Engineer: The target is a solute-binding protein family 3/N-terminal domain-containing protein from Agarivorans: MATLKASCLSASLALSLPAQGVELVFNTYLDPPYVIQDQRELAGVNIEVYELLKKHSNLDISIRLLPLKRAYLMALESPNNCVFAIERSQARESSFTWISPMYISRYAIYQPQQSFTPLSSVADLQQLKIGSYLGSGIGEYLESLGVEVDLAKTNLNSAKKLQRQRTQAWASDILSSAYVHYHYSLGIQKQGFDFYSSLRAIACNKDSDAGALQKLQTSLNQLQKSGKISKILASYEQQYQVDLGL

The starting nanobody, numbered sequentially along its chain, is: EVQLVESGGGVVQPGRSLRLSCAASGFTFSFYVMHWVRQAPGKGLEWIGNINVVGNKRYNPSLKSLVTISRDDSTNTLYLQMNSLRAEDTAIYYCARPRPGYGFNNPDGFDSWGKGTLVTVSS

This is the structural model for those sequences.
Amino acid sequence: MATLKASCLSASLALSLPAQGVELVFNTYLDPPYVIQDQRELAGVNIEVYELLKKHSNLDISIRLLPLKRAYLMALESPNNCVFAIERSQARESSFTWISPMYISRYAIYQPQQSFTPLSSVADLQQLKIGSYLGSGIGEYLESLGVEVDLAKTNLNSAKKLQRQRTQAWASDILSSAYVHYHYSLGIQKQGFDFYSSLRAIACNKDSDAGALQKLQTSLNQLQKSGKISKILASYEQQYQVDLGL
Amino acid sequence: EVQLVESGGGVVQPGRSLRLSCAASGFTFSFYVMHWVRQAPGKGLEWIGNINVVGNKRYNPSLKSLVTISRDDSTNTLYLQMNSLRAEDTAIYYCARPRPGYGFNNPDGFDSWGKGTLVTVSS
């Protein structure tokens, strides 16, 4: 008389849930040449870094395009959502789990050639209306200094407002301004003093999967150490003939 | 001056494999995302895929299982491996250098092209 009763196999199957089942969502925004949309395809510096991170980490990551303020809010409110490649700042520090750094952005002040007045310090900005864009860290920084800031919908729109004399100067990172110079004839000239730089980072919801975020940070560290992120940026320095201060 | 020279085309039977090469000169090849594009007889240009400066690849979804793009920055050479070739893969194959800031779905997004290499897939 043979007993064909099933053995105790249930415990080992319950422990087989893969960590790869967690999806991270990178919310990003148009910011040429960092993020460019061509029909339904995304390209640019940040997209190349995203593709490296996805491949290296072997995480289930998707990326989607949103207005910056909405991308920011998704990361504030929704677990496993991150805003990709935003400025890290003291004001934002406690709001997120940071995966950092991706790279450094350096900023300059720009004026029209016809109305160019040499500026030598941040103090000179107190008397000007400065263009930036909605949700930018540079806009927040300037506002914290008591500077009057005009927040356009996009960084390109802010450059165009300067050309139309709706603002007196434009605060932009150097690569975005090189893109504008290369693709548009706005007659805008860089001031010669350095006034601001920020880390670009991934800001993730604080309730996101800790294991996934740890893998993401490890991958970023290794991609930095191998020089692959620097090589991507150097490619854009070459193409736009600009010094990003890497 | 920028030069792109494709080679490795020819007549092949269906189901076979073929590797195309593109020799680049006149620019710093290692700093450019490089593309493959093809044109079948009587058809428009069809984007095949690209490879960026750190080796990440993108492919046309309809071709993804059939092609592999690679690069050798030490020899300034771009490669296209094609497998399980079909009659509809008969085309002139081009390598192309992108114009900065353009996407790859825009024909104006490339500033340099090779003369192409003809691949004919026939029984």

Analyst: Every structure and binding outcome here is computed rather than measured.

Engineer: Is binding lost with p.Val53Thr and p.Pro100Asn in the binder?

Analyst: Yes, predicted binding declines. Binder Val53, in CDR2, rests against target Lys231, Ile232 and Ser235, while Pro100, in CDR3, meets target Tyr182, Gln239 and Tyr240. The candidate cannot be placed reliably. Polar replacements may suit these surfaces poorly, but either change could be responsible.

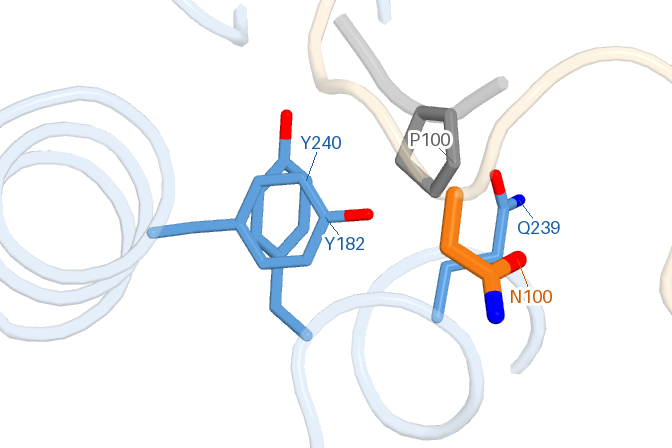
The p.Pro100Asn change is overlaid on the earlier pose, with the old side chain gray, the new one orange, and target Tyr182, Gln239 and Tyr240 blue. These views use one predicted model apiece and draw its polar contacts as dashes; only those that persist from model to model count as bonds in the text.

Engineer: Tell me whether p.Tyr32Glu with p.Gly103Asn gains or loses affinity.

Analyst: It loses predicted affinity. Binder Tyr32, in CDR1, leans on target Gln239, and CDR3's Gly103 just grazes target Asp38. No dependable pose emerges afterward. Losing the aromatic ring or glycine's backbone freedom could explain that.

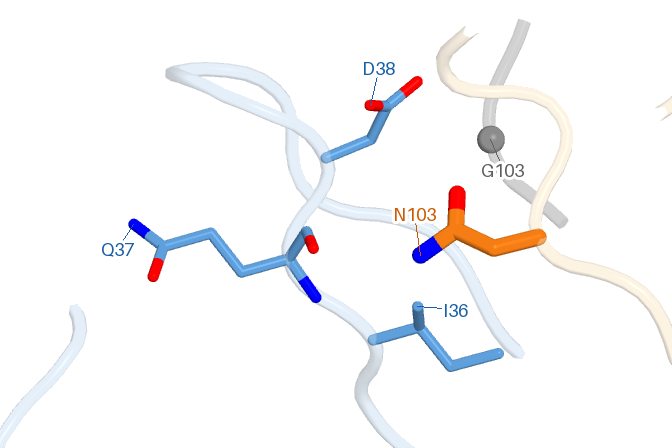
The p.Gly103Asn change is overlaid on the earlier pose beside target Ile36, Gln37 and Asp38.

Engineer: Pick the word for binding with p.Pro100Trp alone: stronger or weaker?

Analyst: Weaker, in the prediction, and the pose is uncertain. Binder Pro100 offers both packing and a backbone hydrogen bond to target His183. Since neither the asparagine nor the tryptophan candidate fares well, proline's compact, loop-constraining ring may matter more than hydrophobicity.

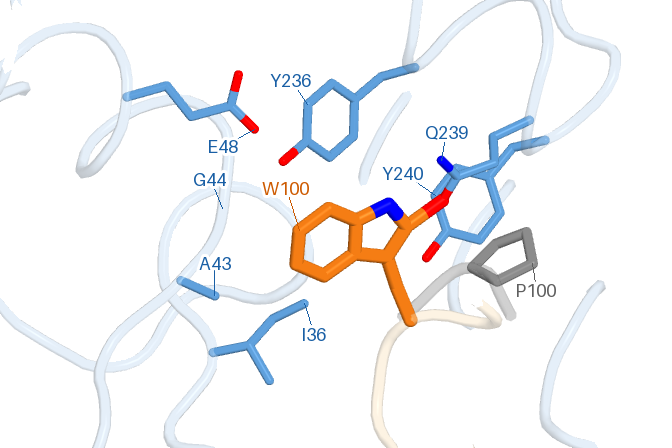
The p.Pro100Trp change is shown with target residues including Tyr236, Gln239 and Tyr240.

Engineer: Is p.Gly55Asp with p.Asn105Arg deleterious?

Analyst: No, it is predicted to be advantageous, and both changes enter the running best. In CDR3, Arg105 keeps asparagine's backbone hydrogen bond to target Asp38, packs there instead of on Gln39, and adds a salt bridge to target Glu41. A positive charge plausibly suits this acidic strand. Binder position 55 makes no steady contact either way, though its contribution cannot be separated.

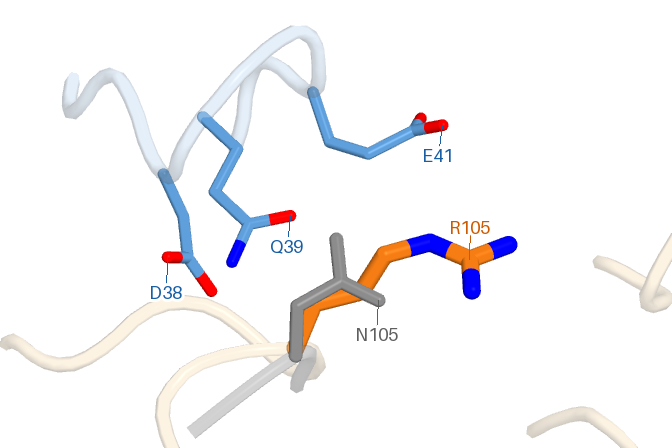
The p.Asn105Arg change is shown with target Asp38, Gln39 and Glu41.

Engineer: Is binding lost with p.Phe104Tyr and p.Asn106Gly?

Analyst: No, predicted binding is about preserved, and the running best stays. In CDR3, Tyr104 retains the backbone hydrogen bond to target Asp38 but not phenylalanine's packing against Glu41. Binder position 106 gives up its own backbone bond to Asp38. Those lost contacts appear dispensable in this setting.

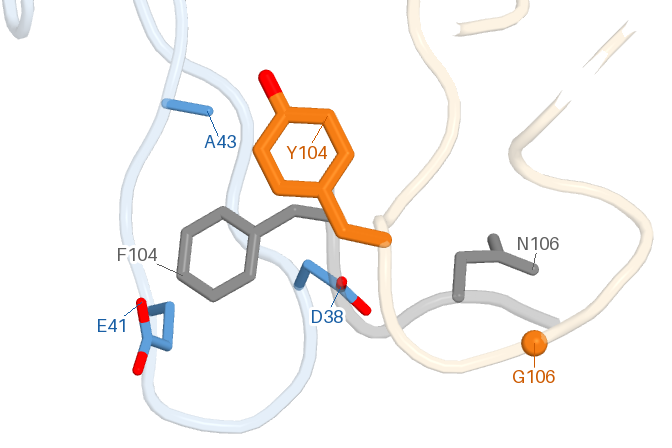
The p.Phe104Tyr and p.Asn106Gly changes are shown with target Asp38, Glu41 and Ala43.

Engineer: Does p.Thr28Val with p.Arg58Lys gain or lose affinity?

Analyst: Neither; modelled affinity is about unchanged, so neither is kept. In CDR2, Lys58 preserves arginine's salt bridge to target Glu51 but drops its hydrogen bond to the target's Leu42 backbone, suggesting that charge matters most. Binder position 28 only brushes target Gln238 either way, and binder Phe31 gains a backbone bond to target Gln239.

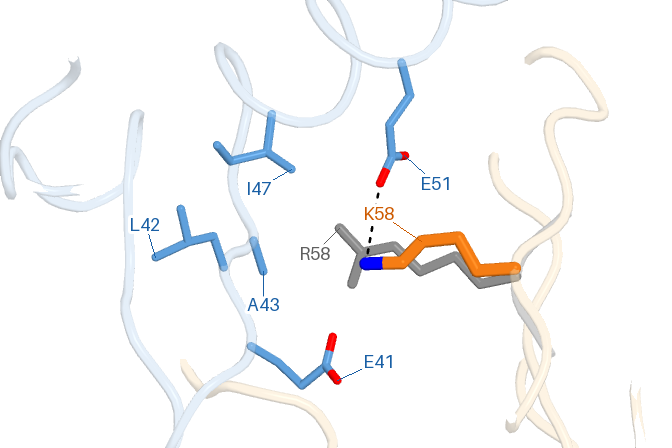
The p.Arg58Lys change is shown with target residues including Glu41, Leu42 and Glu51.

Engineer: Stronger or weaker with p.Phe31Trp and p.Asn56Ile?

Analyst: Far stronger, as computed, and this becomes the running best. In CDR1, Phe31 touches target Ser235 and Gln238; the larger Trp31 also reaches Lys231 and Ala234 along that helix and makes a backbone hydrogen bond to Gln239. In CDR2, Ile56 trades asparagine's hydrogen bond to target Glu51 for packing against Glu51, Leu52 and Lys55. CDR3 loses contacts with target His183 while gaining Ile36 and Gln37. Broader burial of both helices may explain the pair's gain.

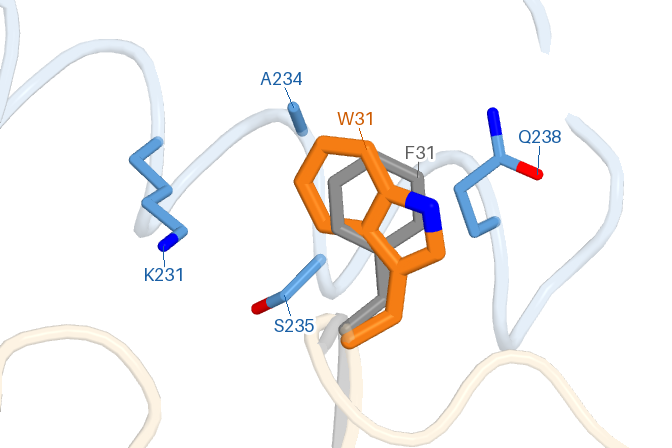
The p.Phe31Trp change is shown with target Lys231, Ala234, Ser235 and Gln238.

Engineer: Is p.Asn52Tyr with p.Arg58Val deleterious?

Analyst: Yes, severely so in the prediction, with no trustworthy pose. In CDR2, Asn52 hydrogen-bonds to target Glu48, and Arg58 now forms salt bridges with target Glu41 and Glu51. Valine cannot pair with those acids, and tyrosine may be too bulky for asparagine's place.

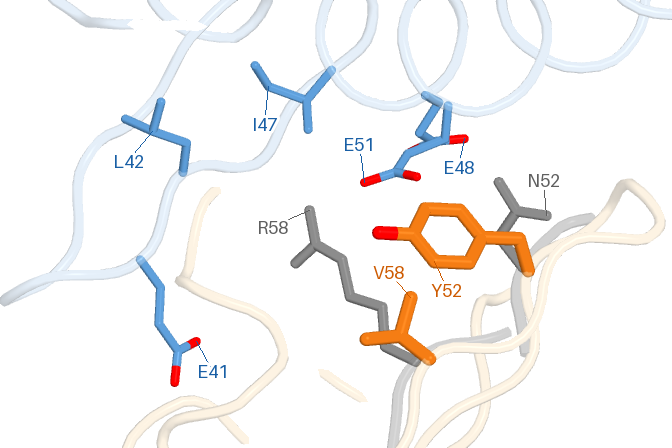
The p.Arg58Val and p.Asn52Tyr changes are shown with target residues including Glu41, Glu48 and Glu51.

Engineer: Is binding lost with p.Val33Thr?

Analyst: No, predicted binding improves, and Thr33 joins the running best. This CDR1 change swaps a methyl group for a hydroxyl. Neither residue touches the target consistently, so the contacts do not explain the gain.

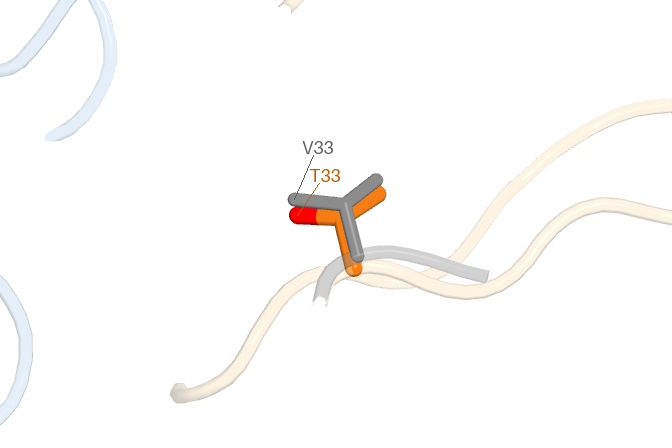
The p.Val33Thr change is shown with no target residue near enough to draw.

Engineer: Tell me whether p.Phe104Trp gains or loses affinity.

Analyst: It loses a great deal of predicted affinity. Binder Phe104 now nestles among target Ile36, Gln37, Asp38, Glu41, Leu42 and Ala43, whereas tryptophan retains only Glu41 and Ala43. Binder Trp31 and Gly101 also lose their backbone bonds to target Gln239. The double ring probably fits these strands poorly and shifts the binder.

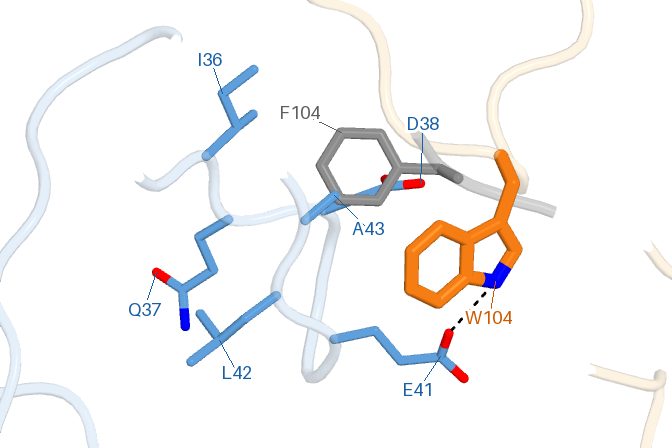
The p.Phe104Trp change is shown with target Ile36, Gln37, Asp38, Glu41, Leu42 and Ala43.

Engineer: Which word fits p.Val54Tyr with p.Phe104Arg: stronger or weaker?

Analyst: Much weaker by prediction, and the candidate has no reliable placement. Binder Val54, in CDR2, sits among target Leu52, Lys228, Lys231 and Ile232, where tyrosine may crowd the helices. Arginine meanwhile replaces binder Phe104's flat ring with a flexible, charged chain. Either could do the damage.

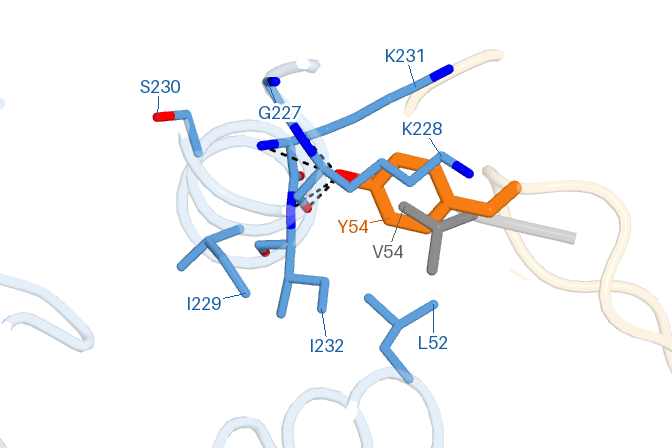
The p.Val54Tyr change is shown with target residues including Leu52, Lys228, Lys231 and Ile232.

Engineer: Is p.Trp31Phe with p.Phe104Ile deleterious?

Analyst: Yes, it is predicted to be deleterious. Returning to phenylalanine at binder position 31 gives up target Lys231, Ala234 and the backbone bond to Gln239. Binder Ile104 only skims target Asp38, Glu41 and Ala43. Both smaller side chains cover less surface, which likely accounts for the decline.

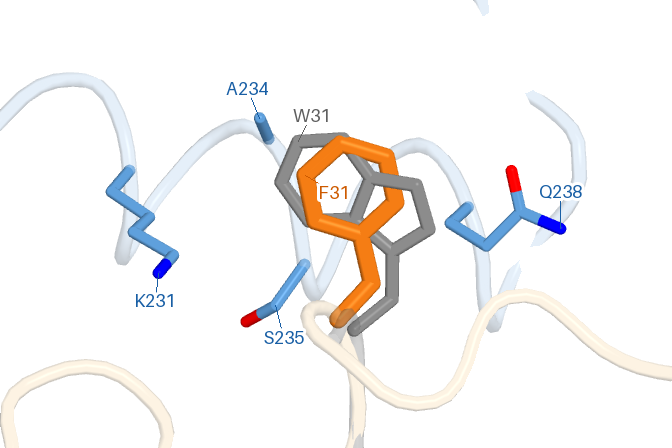
The p.Trp31Phe change is shown with target Lys231, Ala234, Ser235 and Gln238.

Engineer: Is binding lost with p.Trp31Asn?

Analyst: Yes, modelled binding falls sharply. Asparagine touches target Gln238 and makes a backbone hydrogen bond to Ser235, but lacks tryptophan's reach to Lys231 and Ala234. The salt bridge from binder framework Asp73 to target Lys231 also disappears. This isolated change supports the value of a broad ring against the helix.

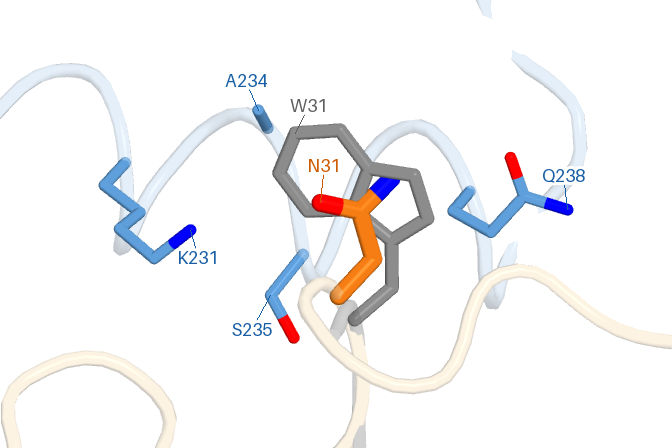
The p.Trp31Asn change is shown with target Lys231, Ala234, Ser235 and Gln238.

Engineer: Does p.Val54Gln with p.Arg58Met gain or lose affinity?

Analyst: It loses predicted affinity heavily, leaving the pose unresolved. Glutamine puts a longer, polar group where binder Val54 meets target Leu52 and Ile232. Methionine has much of arginine's length but no charge for target Glu41 and Glu51. Both are plausible causes.

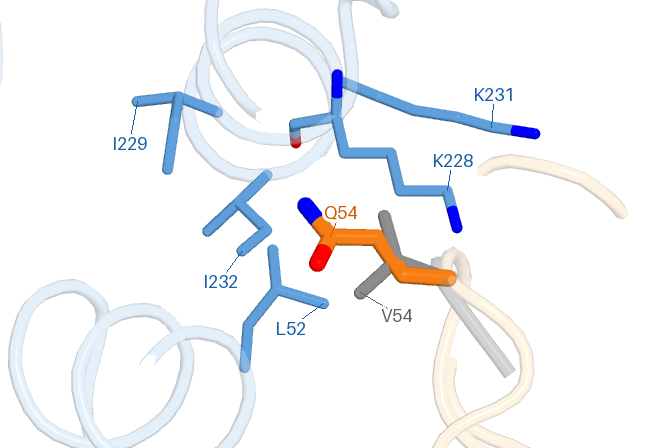
The p.Val54Gln change is overlaid on the earlier pose with target residues including Leu52, Lys228 and Ile232.

Engineer: Stronger or weaker with p.Asp55Gly and p.Arg58Val?

Analyst: Far weaker, as modelled. Binder Val58 has no steady target contact, so arginine's salt bridges are gone, and binder Phe104 loses target Ile36 and Gln37. Binder Asp55 has only a glancing contact with target Lys55 to lose. That points toward position 58, consistent with lysine being tolerated there, although no candidate isolates it.

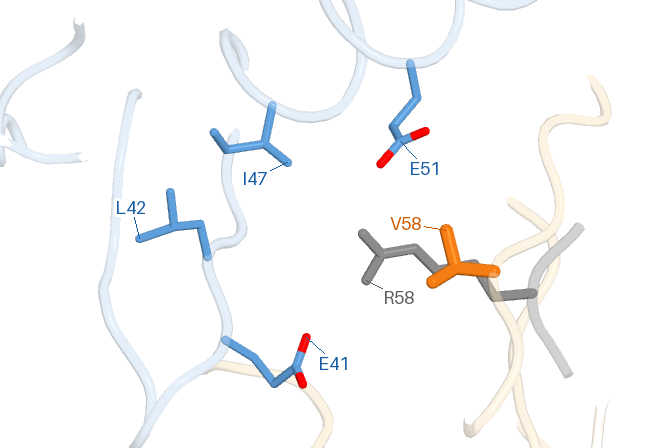
The p.Arg58Val change is shown with target Glu41, Leu42, Ile47 and Glu51.

Engineer: Is p.Asn52Arg with p.Val53Asp deleterious?

Analyst: Yes, the predicted loss is large, and no convincing pose remains. The charges look complementary, since binder Asn52 bonds to target Glu48 and binder Val53 touches target Lys231. But valine also packs against target Ile232, where burying aspartate could be costly, and arginine may not fit asparagine's space.

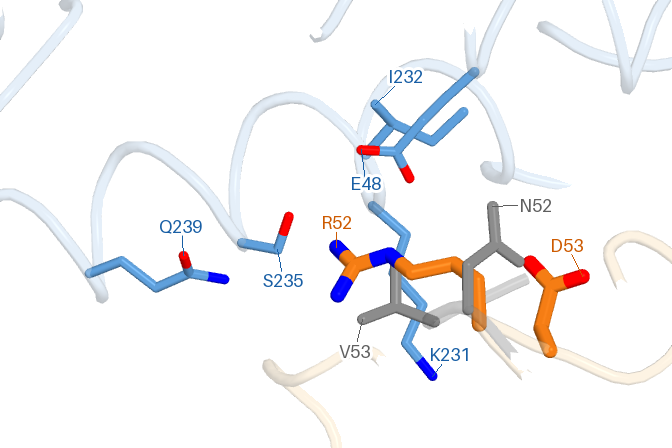
The p.Val53Asp and p.Asn52Arg changes are overlaid on the earlier pose with target residues including Glu48, Lys231 and Ile232.

Engineer: Which design ranks best overall?

Analyst: The one carrying p.Phe31Trp, p.Val33Thr, p.Gly55Asp, p.Asn56Ile and p.Asn105Arg, which is predicted to bind far better than the start, with a confidently modelled interface. Its sequence is: EVQLVESGGGVVQPGRSLRLSCAASGFTFSWYTMHWVRQAPGKGLEWIGNINVVDIKRYNPSLKSLVTISRDDSTNTLYLQMNSLRAEDTAIYYCARPRPGYGFRNPDGFDSWGKGTLVTVSS

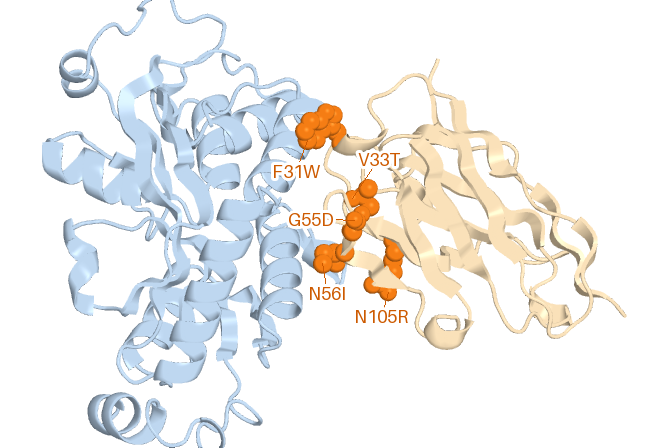
The whole final complex shows the target pale blue, the binder pale orange, and side chains differing from the start as orange spheres.

Engineer: What does this target want from a binder?

Analyst: The predictions favor broad packing on its helices: tryptophan at binder position 31, compact valines at 53 and 54, isoleucine at 56 and proline at 100. Against the target's strands, they favor phenylalanine at binder position 104, with tyrosine tolerated in an earlier setting. Target Glu41 and Glu51 suit positive charges, supplied by binder Arg58 and Arg105, while target Glu48 pairs with the small amide of binder Asn52. Binder Thr33 is favored for reasons the contacts leave open.

The predictions argue against shrinking binder position 31 or putting tryptophan at 100 or 104. Less certainly, because the changes come in pairs, they also disfavor removing the charge at 58, adding bulk at 52 or 54, and making 53 polar.